Biochemist: The target is a phenylacetic acid catabolic protein from Chloroflexota: MTGTAAARIDNAALFAVLASLADNKQAIGRRYAYWANGAPALEAAVAAAAMTQDEIGHARTLYPLLEDFAQAAADPRQVAPETRTLRYHLAFLDSEFASWSDFVATNFLLDGALTTFFEAAQHSAYEPLRQRARKIVQEEQVHRTHAEGWVRRLAKAGGAVRQALVSSLQRLWQETLCWFGPDDDPVMSQLYREGFIDAPPAELRSRYLQRVMPLLESLAIEMPARFDPESKRWLPGEALPWERWEAGSRRLRPAGQEATEEEQP

The starting binder is a nanobody, numbered sequentially like the target: QVQLVESGGGLVQAGGSLRLSCAASGYISSVNYMGWYRQAPGKERELVAGINLRGGSTYYADSVKGRFTISRDNAKNTVYLQMNSLKPEDTAVYYCAAKEYSRRIIYYWGQGTQVTVSS

The two are predicted to dock like this:
């Protein structure tokens, strides 16, 4: 009756966010894998190896969803393993981590931002996303415990060790806040309107800040964020650099680089 | 197949209220989202309010926030749109829609019900 053999999902916004989630998970896993041998202690190395497996596993469950979309045929980079180019991940992941503090910052901030998204999708109207979000959120509890433990440990060590942590957090700060898109982002707003997630981009960003700021404040680590007592919500503490937002790849272009052709009509 | 039957439309003075109902029947187990759209003469159909049947979260267009409330009755498979503080610009045919989100997106539409707000 309906054209079952020819019907694919035609939803560019959902495709773009799923591709970004999958690429970020894959890229995180690749960056974590190096540190299974380079971690500062045996228990950190074991945790890095375990979290590598988790992140690659999350990506492995997300990539197949892209094949159901009409957009997959127009963007073969995302579905064919031999042509897959990781383009939808944060620029911070373009390079190997320079230190353990980069690992910890990624574990605390970026993994936390993606988890904030999956928390908003646990009741998604899109069943494949709902199922994956529920499992990912459960697994991320261990990642969060590990990340927060290491943030405390590095911060309390003081001196150069603390400063390296703060520097890593600072370098990743804007990219994770911008990942949700501008407040009027048509992509995330469409996901909200269609019931794929339960909040618009501004609210997701606020939930993310609520996730990370209590620990940072308790350690006297200052980041550009402010708590608004009227709304009882965390907000960015500075203007975000939306002039560097590349909507097509859903990432922040590194400062001083030219915009790619994908961001030009 | 999924069938949608709207009711509750009519004529009302500005500032008044109406409650629209949309009863769903048929193979409804795969329906994950329901919403109300409206179309005024000469304008495109627009989403007014939606509700996620899996978690109960809701969406409202800016033009109706604070005035309209979408809700559901799980026992009756019915979605309601409570429309308060009605304005003449709310005049439109209101359509109930149901969506199936799985490996495809399938839309089901009701016949529509007229809402007319006089000044």
């Amino acid at each position: 009756m309906t054209g079952t053999a020819a019907a694919r999902i035609d939803n560019a916004a959902l495709f773009a966010v799923l591709a970004s989630l999958a690429d970020n998970k894959q890229a995180i896993g690749r960056r974590y894998a190096y540190w299974a041998n380079g971690a500062p202690a045996l228990e950190a190395a074991v945790a890095a190896a375990a979290m590598t497996q988790d992140e690659i596993g999350h990506a492995r469950t997300l990539y197949p969803l892209l094949e159901d979309f009409a957009q997959a045929a127009a963007d073969p980079r995302q579905v064919a393993p031999e042509t897959r180019t990781l383009r939808y991940h944060l620029a911070f992941l373009d390079s190997e981590f320079a230190s353990w503090s980069d690992f910890v910052a990624t574990n605390f901030l970026l993994d936390g931002a993606l988890t904030t998204f999956f928390e908003a999708a646990q009741h998604s109207a899109y069943e494949p996303l709902r199922q994956r979000a529920r499992k990912i959120v459960q697994e991320e509890q261990v990642h969060r415990t590990h990340a927060e433990g290491w943030v405390r440990r590095l911060a309390k060590a003081g001196g150069a060790v603390r400063q390296a942590l703060v520097s890593s957090l600072q370098r990743l700060w804007q990219e994770t806040l911008c990942w949700f898109g501008p407040d009027d982002d048509p992509v995330m707003s469409q996901l909200y309107r269609e019931g794929f997630i339960d909040a618009p981009p501004a609210e997701l960003r606020s939930r993310y800040l609520q996730r990370v700021m209590p620990l940072l404040e308790s350690l006297a680590i200052e980041m550009p964020a402010r708590f608004d007592p009227e709304s009882k919500r965390w907000l960015p503490g500075e203007a975000l650099p939306w002039e560097r937002w590349e909507a097509g790849s859903r990432r922040l272009r590194p400062a001083g680089q030219e915009a790619t052709e994908e961001e030009q009509p | 197949q999924v069938q949608l039957v709207e009711s509750g439309g009519g004529l009302v003075q500005a500032g008044g209220s109406l409650r629209l109902s949309c009863a769903a029947s048929g193979y409804i187990s795969s329906v994950n989202y329901m919403g109300w759209y409206r179309q005024a003469p000469g304008k495109e159909r627009e989403l007014v309010a939606g509700i996620n049947l899996r978690g109960g979260s809701t969406y409202y267009a800016d033009s109706v926030k604070g005035r309209f409330t979408i809700s559901r009755d799980n026992a009756k498979n019915t979605v309601y749109l409570q429309m308060n503080s009605l304005k003449p610009e709310d005049t439109a045919v209101y359509y109930c829609a149901a969506k199936e989100y799985s490996r495809r997106i399938i839309y089901y539409w009701g016949q529509g019900t007229q809402v007319t707000v006089s000044s």

Structural biologist: Every structure and every effect of a sequence change here is inferred from computer predictions, not measured.

Biochemist: One mutant combines S57Y and Y59W in CDR2 with S102R in CDR3. Tyr59 rests against the target's Tyr192 and Arg193, while Ser57 grazes its Asp198 and Ser102 its Ile9, Tyr126 and Pro128. Is the combination deleterious to binding?

Structural biologist: Yes, severely so in the prediction. No reliable complex emerges, and the starting design remains the parent sequence. All three side chains grow, so crowding is plausible, but no single replacement can be blamed.

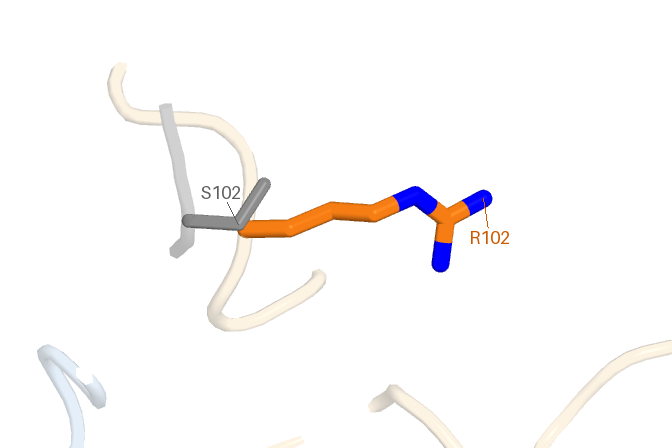
S102R overlaid on the earlier pose, with no target residue near enough to draw; close-ups show old side chains gray, new ones orange and target residues blue. Here and below, any dashes link polar atoms that lie close in one sampled model; only those that persist from model to model count as bonds in the text.

Biochemist: Thr58 in CDR2 hydrogen-bonds through its backbone to the target's Tyr192. Is my colleague right that T58E binds more poorly than the parent sequence?

Structural biologist: Yes, predicted binding is weaker, so Thr58 stays. Glutamate keeps that bond, but the binder's Tyr33 stops packing against the target's Ala125. The contacts offer no clear reason why.

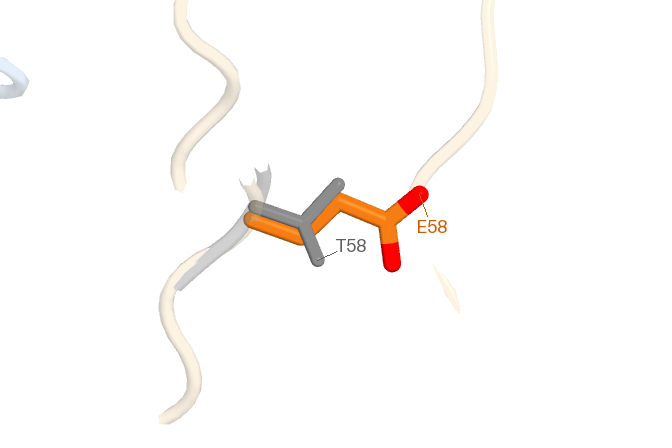
T58E, with no target residue close enough to appear.

Biochemist: Asn52, also in CDR2, hydrogen-bonds to the target's backbone at His123 and Gly195 and lies against Ala125. Does N52I bring about stronger binding?

Structural biologist: No, predicted binding weakens greatly, with no credible pose, and we keep Asn52. Isoleucine's side chain cannot hydrogen-bond, which probably leaves those backbone groups without a partner.

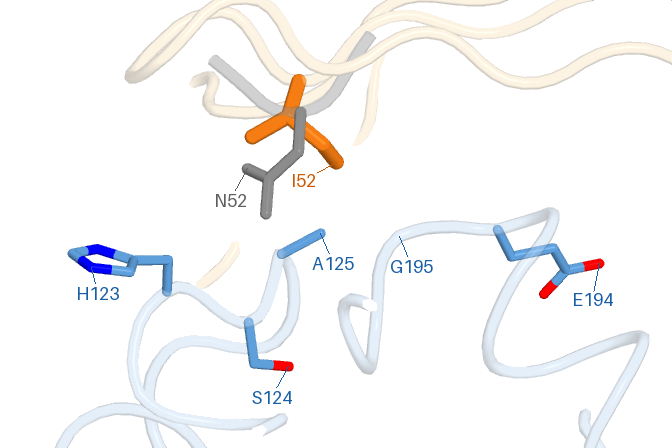
N52I beside target residues His123, Ala125 and Gly195.

Biochemist: What consequence do R54G, I106S and Y107E have together? Arg54 in CDR2 presses against the target's Arg130, while Ile106 and Tyr107 in CDR3 make no lasting contact.

Structural biologist: Predicted binding becomes stronger, and this is the new parent sequence. Gly54 only brushes the target's His123, and Ser106 and Glu107 remain uninvolved. The binder's Arg103 now packs against its salt-bridge partner, the target's Asp68, although Tyr33 and Asn52 lose their packing on the target's Ala125 and Tyr101 loses its hydrogen bond to Glu194. Relief of repulsion between the arginines is a likely explanation, but R54G is not tested alone.

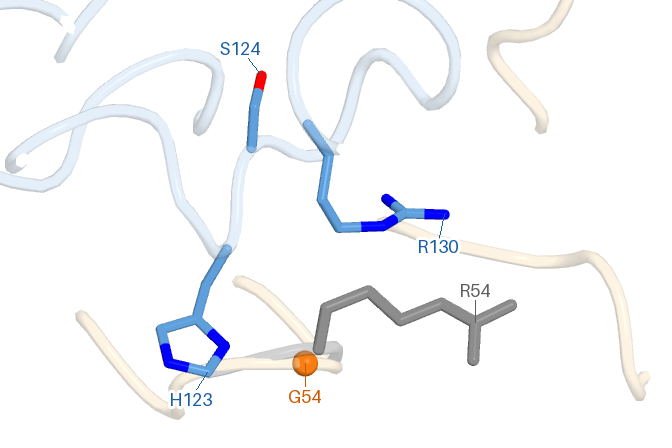
R54G near target residues His123, Ser124 and Arg130.

Biochemist: Tyr33 in CDR1 hydrogen-bonds to the backbone of the target's Arg193 and packs against Glu194 and Gly195. Is Y33H deleterious?

Structural biologist: Yes, it is predicted to be, so Tyr33 stays. Histidine only skims the target's Ala125, Arg193 and Glu194, and the binder's Thr58 loses its backbone bond to Tyr192. The shorter side chain probably cannot match tyrosine's reach.

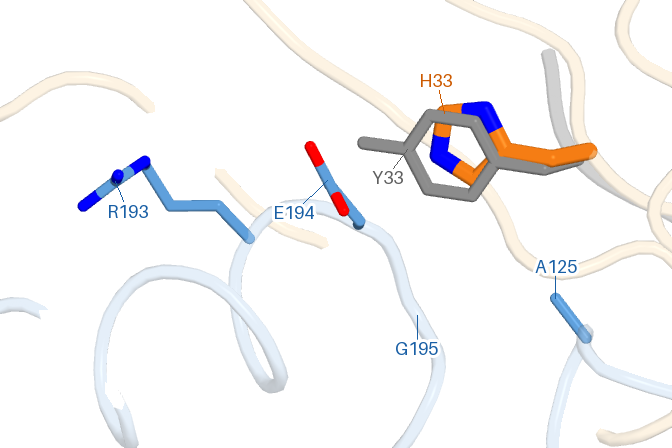
Y33H with target residues Ala125, Arg193, Glu194 and Gly195.

Biochemist: Ile105 in CDR3 sits against the target's Ile9. My colleague thinks I105F binds more poorly than the parent sequence. What is your opinion?

Structural biologist: It is predicted to bind more strongly, and is carried forward. Phe105 keeps the Ile9 contact and adds a main-chain hydrogen bond with the target's Ala7. The broader ring may settle better on this nonpolar surface and draw the backbones together.

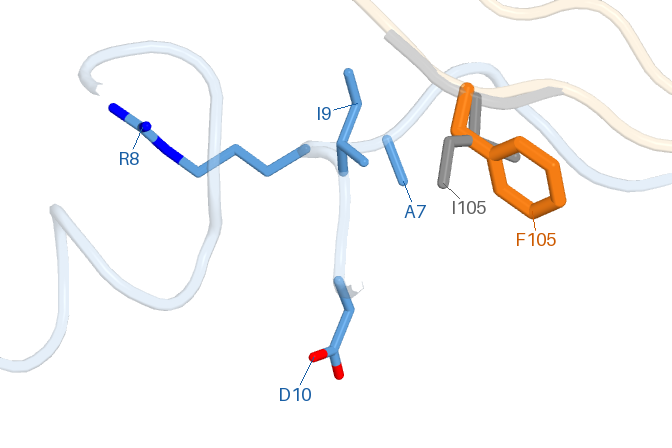
I105F alongside target residues Ala7, Arg8 and Ile9.

Biochemist: Asn52 still hydrogen-bonds to the target's backbone at His123 and Gly195. Does N52Y strengthen binding?

Structural biologist: No, modelled binding is far weaker, without a dependable pose, so the parent sequence stands. With both isoleucine and tyrosine faring badly, this site seems to need a compact polar group.

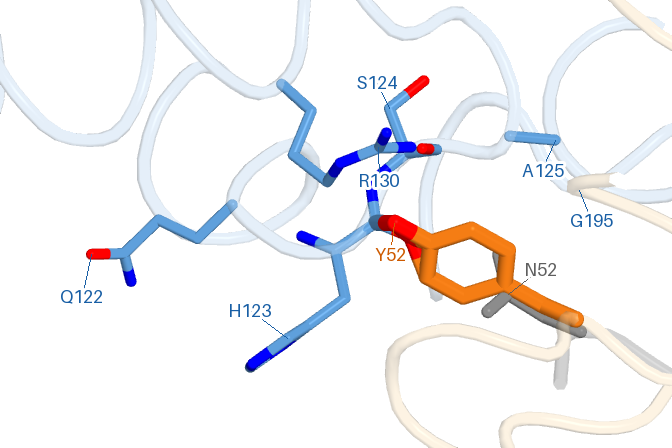
N52Y amid target residues His123, Ala125, Arg130 and Gly195.

Biochemist: Tyr59 now packs against the target's Arg193. What does Y59G do to binding?

Structural biologist: Essentially nothing in the prediction, and the parent sequence keeps Tyr59. Glycine makes only glancing contact with the target's Tyr192 and Arg193, so the ring apparently contributes little.

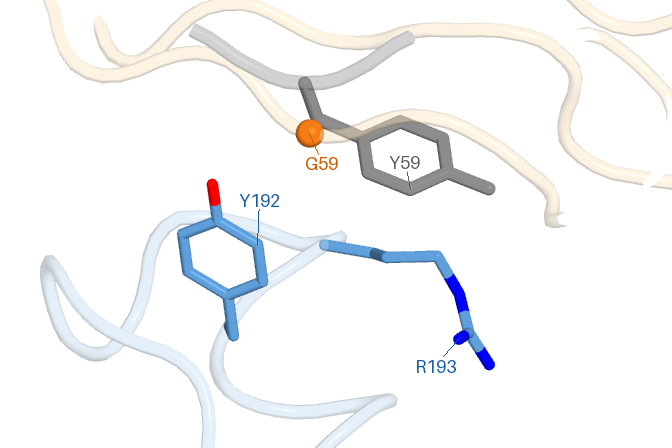
Y59G next to target residues Tyr192 and Arg193.

Biochemist: Consider S57L, Y101N and R104Y. Ser57 grazes the target's Asp198. In CDR3, Tyr101 packs against the target's Ile9, Tyr126 and Phe196 and shares a backbone hydrogen bond with Glu127, while Arg104 lies on Ala6 and Ala7 and forms a salt bridge with Asp68. Is this mutant deleterious?

Structural biologist: Yes, the predicted loss is large, and we drop it. No convincing complex forms. Losing the aromatic packing or the salt bridge could account for that, but their effects cannot be separated from each other or from S57L.

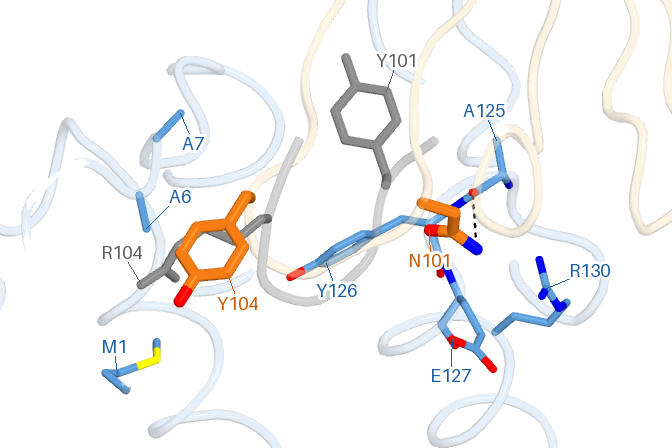
Y101N and R104Y with target residues including Ala6, Ala7, Tyr126 and Glu127.

Biochemist: Back to Tyr59, against the target's Arg193. Does Y59D bind more poorly, as my colleague suspects?

Structural biologist: Yes, far more poorly by prediction, with no trustworthy pose, so Tyr59 remains. One might expect aspartate to pair with that arginine, and the contacts do not explain the result. Since glycine is tolerated, the trouble probably lies in what aspartate brings, perhaps a charge that is costly to shield from water.

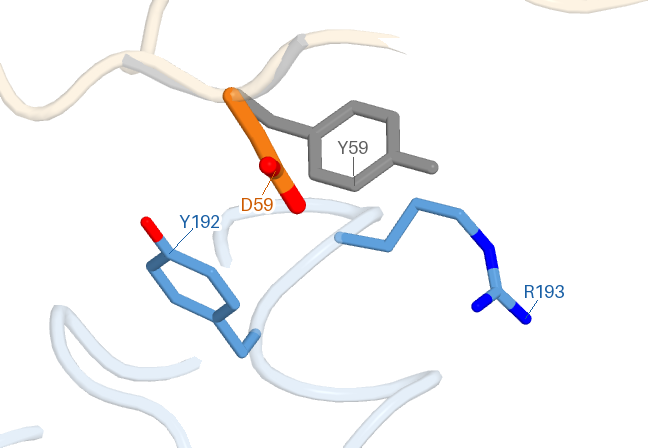
Y59D overlaid on the earlier pose, near target residues Tyr192 and Arg193.

Biochemist: Ser102 lightly touches the target's Ile9, Tyr126, Glu127 and Pro128. Does S102Y give stronger binding?

Structural biologist: Yes, stronger binding is predicted, making this the parent sequence. Tyr102 packs against the target's Glu127. The binder's Asn32 gains a hydrogen bond to the backbone of the target's Ala125, and Asn52 packs on that alanine again. Phe105 loses its bond to the target's Ala7 but reaches Leu14. The ring likely covers surface that serine leaves open, helping neighboring loops settle.

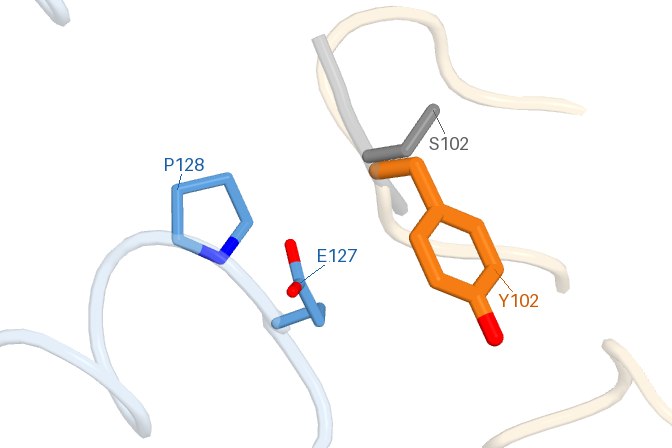
S102Y with target residues Glu127 and Pro128.

Biochemist: Gly55 in CDR2 just brushes the target's His123. What is the consequence of G55M?

Structural biologist: Predicted binding becomes much weaker, and Gly55 stays. The mutant has no reliable pose. There may be no room for a large side chain, or the loop may need a backbone shape that glycine adopts most easily.

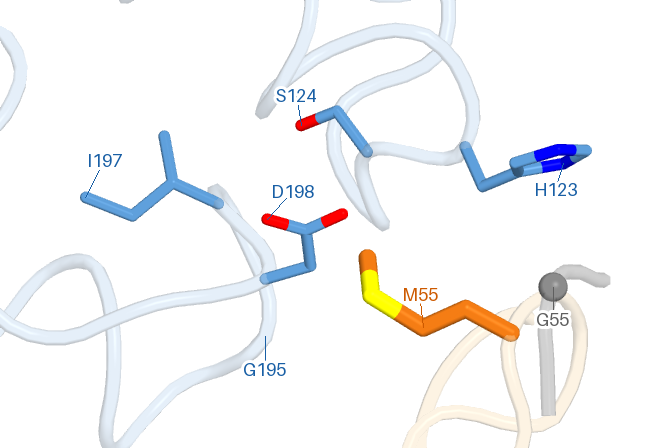
G55M near target residues His123, Ser124, Gly195 and Asp198.

Biochemist: Another mutant joins Y33R, G55I and E107D. Tyr33 holds the target's Arg193 backbone and lies on Glu194 and Gly195, Gly55 skirts His123, and Glu107 has no stable contact. Is that deleterious?

Structural biologist: Yes, strongly so in the model, which cannot place it with confidence, so the parent sequence is unchanged. Replacing Tyr33 or Gly55 alone is already unfavorable, making both suspects, though these particular replacements are not isolated.

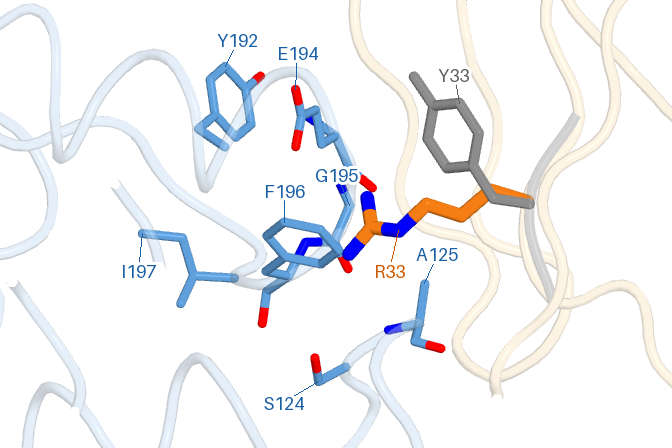
Y33R overlaid on the earlier pose, among target residues including Ala125, Glu194 and Gly195.

Biochemist: With Tyr102 and Phe105 in place, Tyr33 keeps those same contacts with the target's Arg193, Glu194 and Gly195. Is my colleague right that Y33H binds more poorly in this background?

Structural biologist: Yes, and the predicted loss is now large, leaving no credible pose. We retain Tyr33. The stronger CDR3 apparently cannot compensate for its hydrogen bond and packing.

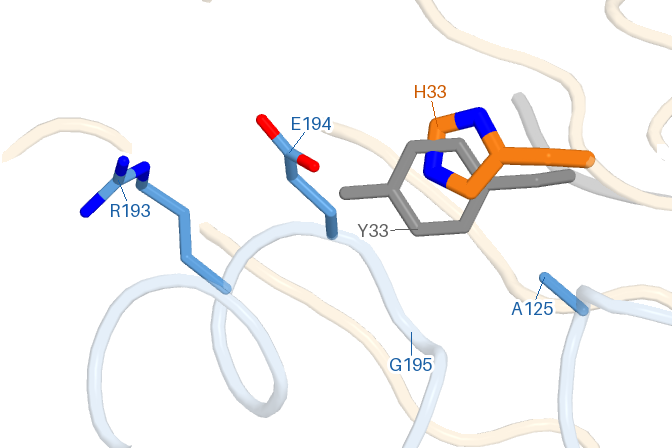
Y33H in the newer background, with target residues Ala125, Arg193, Glu194 and Gly195.

Biochemist: Phe105 now nestles among the target's Ile9, Leu14, Tyr126 and Phe196. Does F105L bring about stronger binding?

Structural biologist: No, predicted binding weakens sharply, so Phe105 stays. Leucine merely skims the target's Ala5, Ala6, Ala7 and Ile9. The binder's Ser57 gains packing on the target's Asp198, while Asn52 loses it on Ala125. As isoleucine also trails phenylalanine, this patch seems to need the ring's size and shape, beyond simple hydrophobicity.

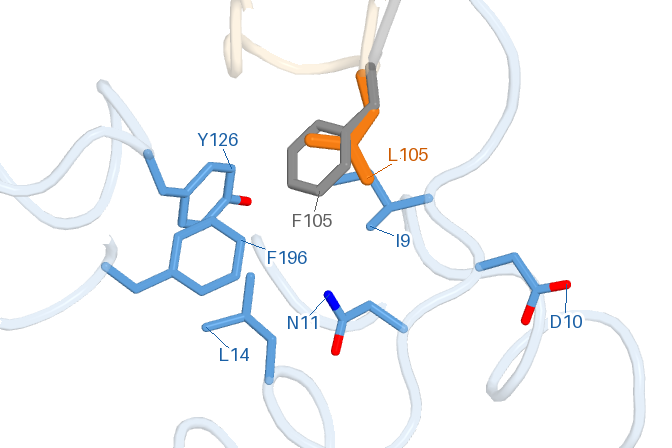
F105L with target residues Ile9, Leu14, Tyr126 and Phe196.

Biochemist: Which design is best overall?

Structural biologist: The one carrying R54G, S102Y, I105F, I106S and Y107E, which has a confidently modelled interface and far stronger predicted binding than the start: QVQLVESGGGLVQAGGSLRLSCAASGYISSVNYMGWYRQAPGKERELVAGINLGGGSTYYADSVKGRFTISRDNAKNTVYLQMNSLKPEDTAVYYCAAKEYYRRFSEYWGQGTQVTVSS

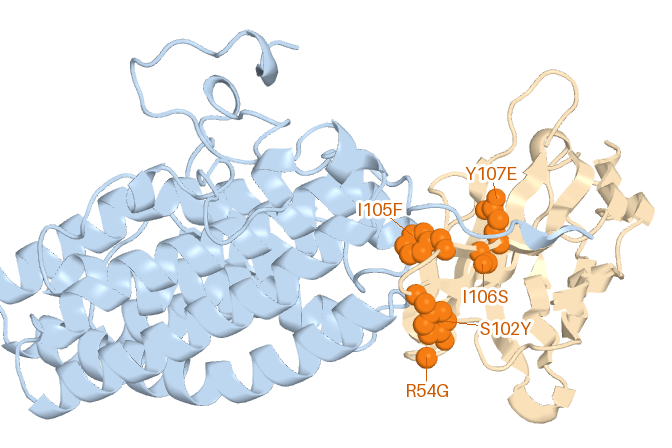
The final complex, with the target pale blue, the binder pale orange and side chains that differ from the start as orange spheres.

Biochemist: What does this target want from a binder?

Structural biologist: The predictions favor an aromatic CDR3, with Phe105 on the target's Ile9, Leu14, Tyr126 and Phe196, and Tyr102 against its Glu127. Tyr101 shares that nonpolar patch, Arg103 pairs with the target's Asp68, and Arg104 bonds to its Ala6 backbone, though none of these three is tested alone.

They also favor well-placed hydrogen bonds to the target's backbone: tyrosine at binder position 33 to reach Arg193, compact asparagine at 52 for His123, and, judging from contacts only, Asn32 for Ala125. Glycine suits position 55, while 59 can do without its ring.

They disfavor histidine at 33, bulky or nonpolar residues at 52, methionine at 55, acidic residues at 58 or 59, and smaller aliphatic side chains at 105. A positive charge at 54, facing the target's Arg130, is probably best avoided too.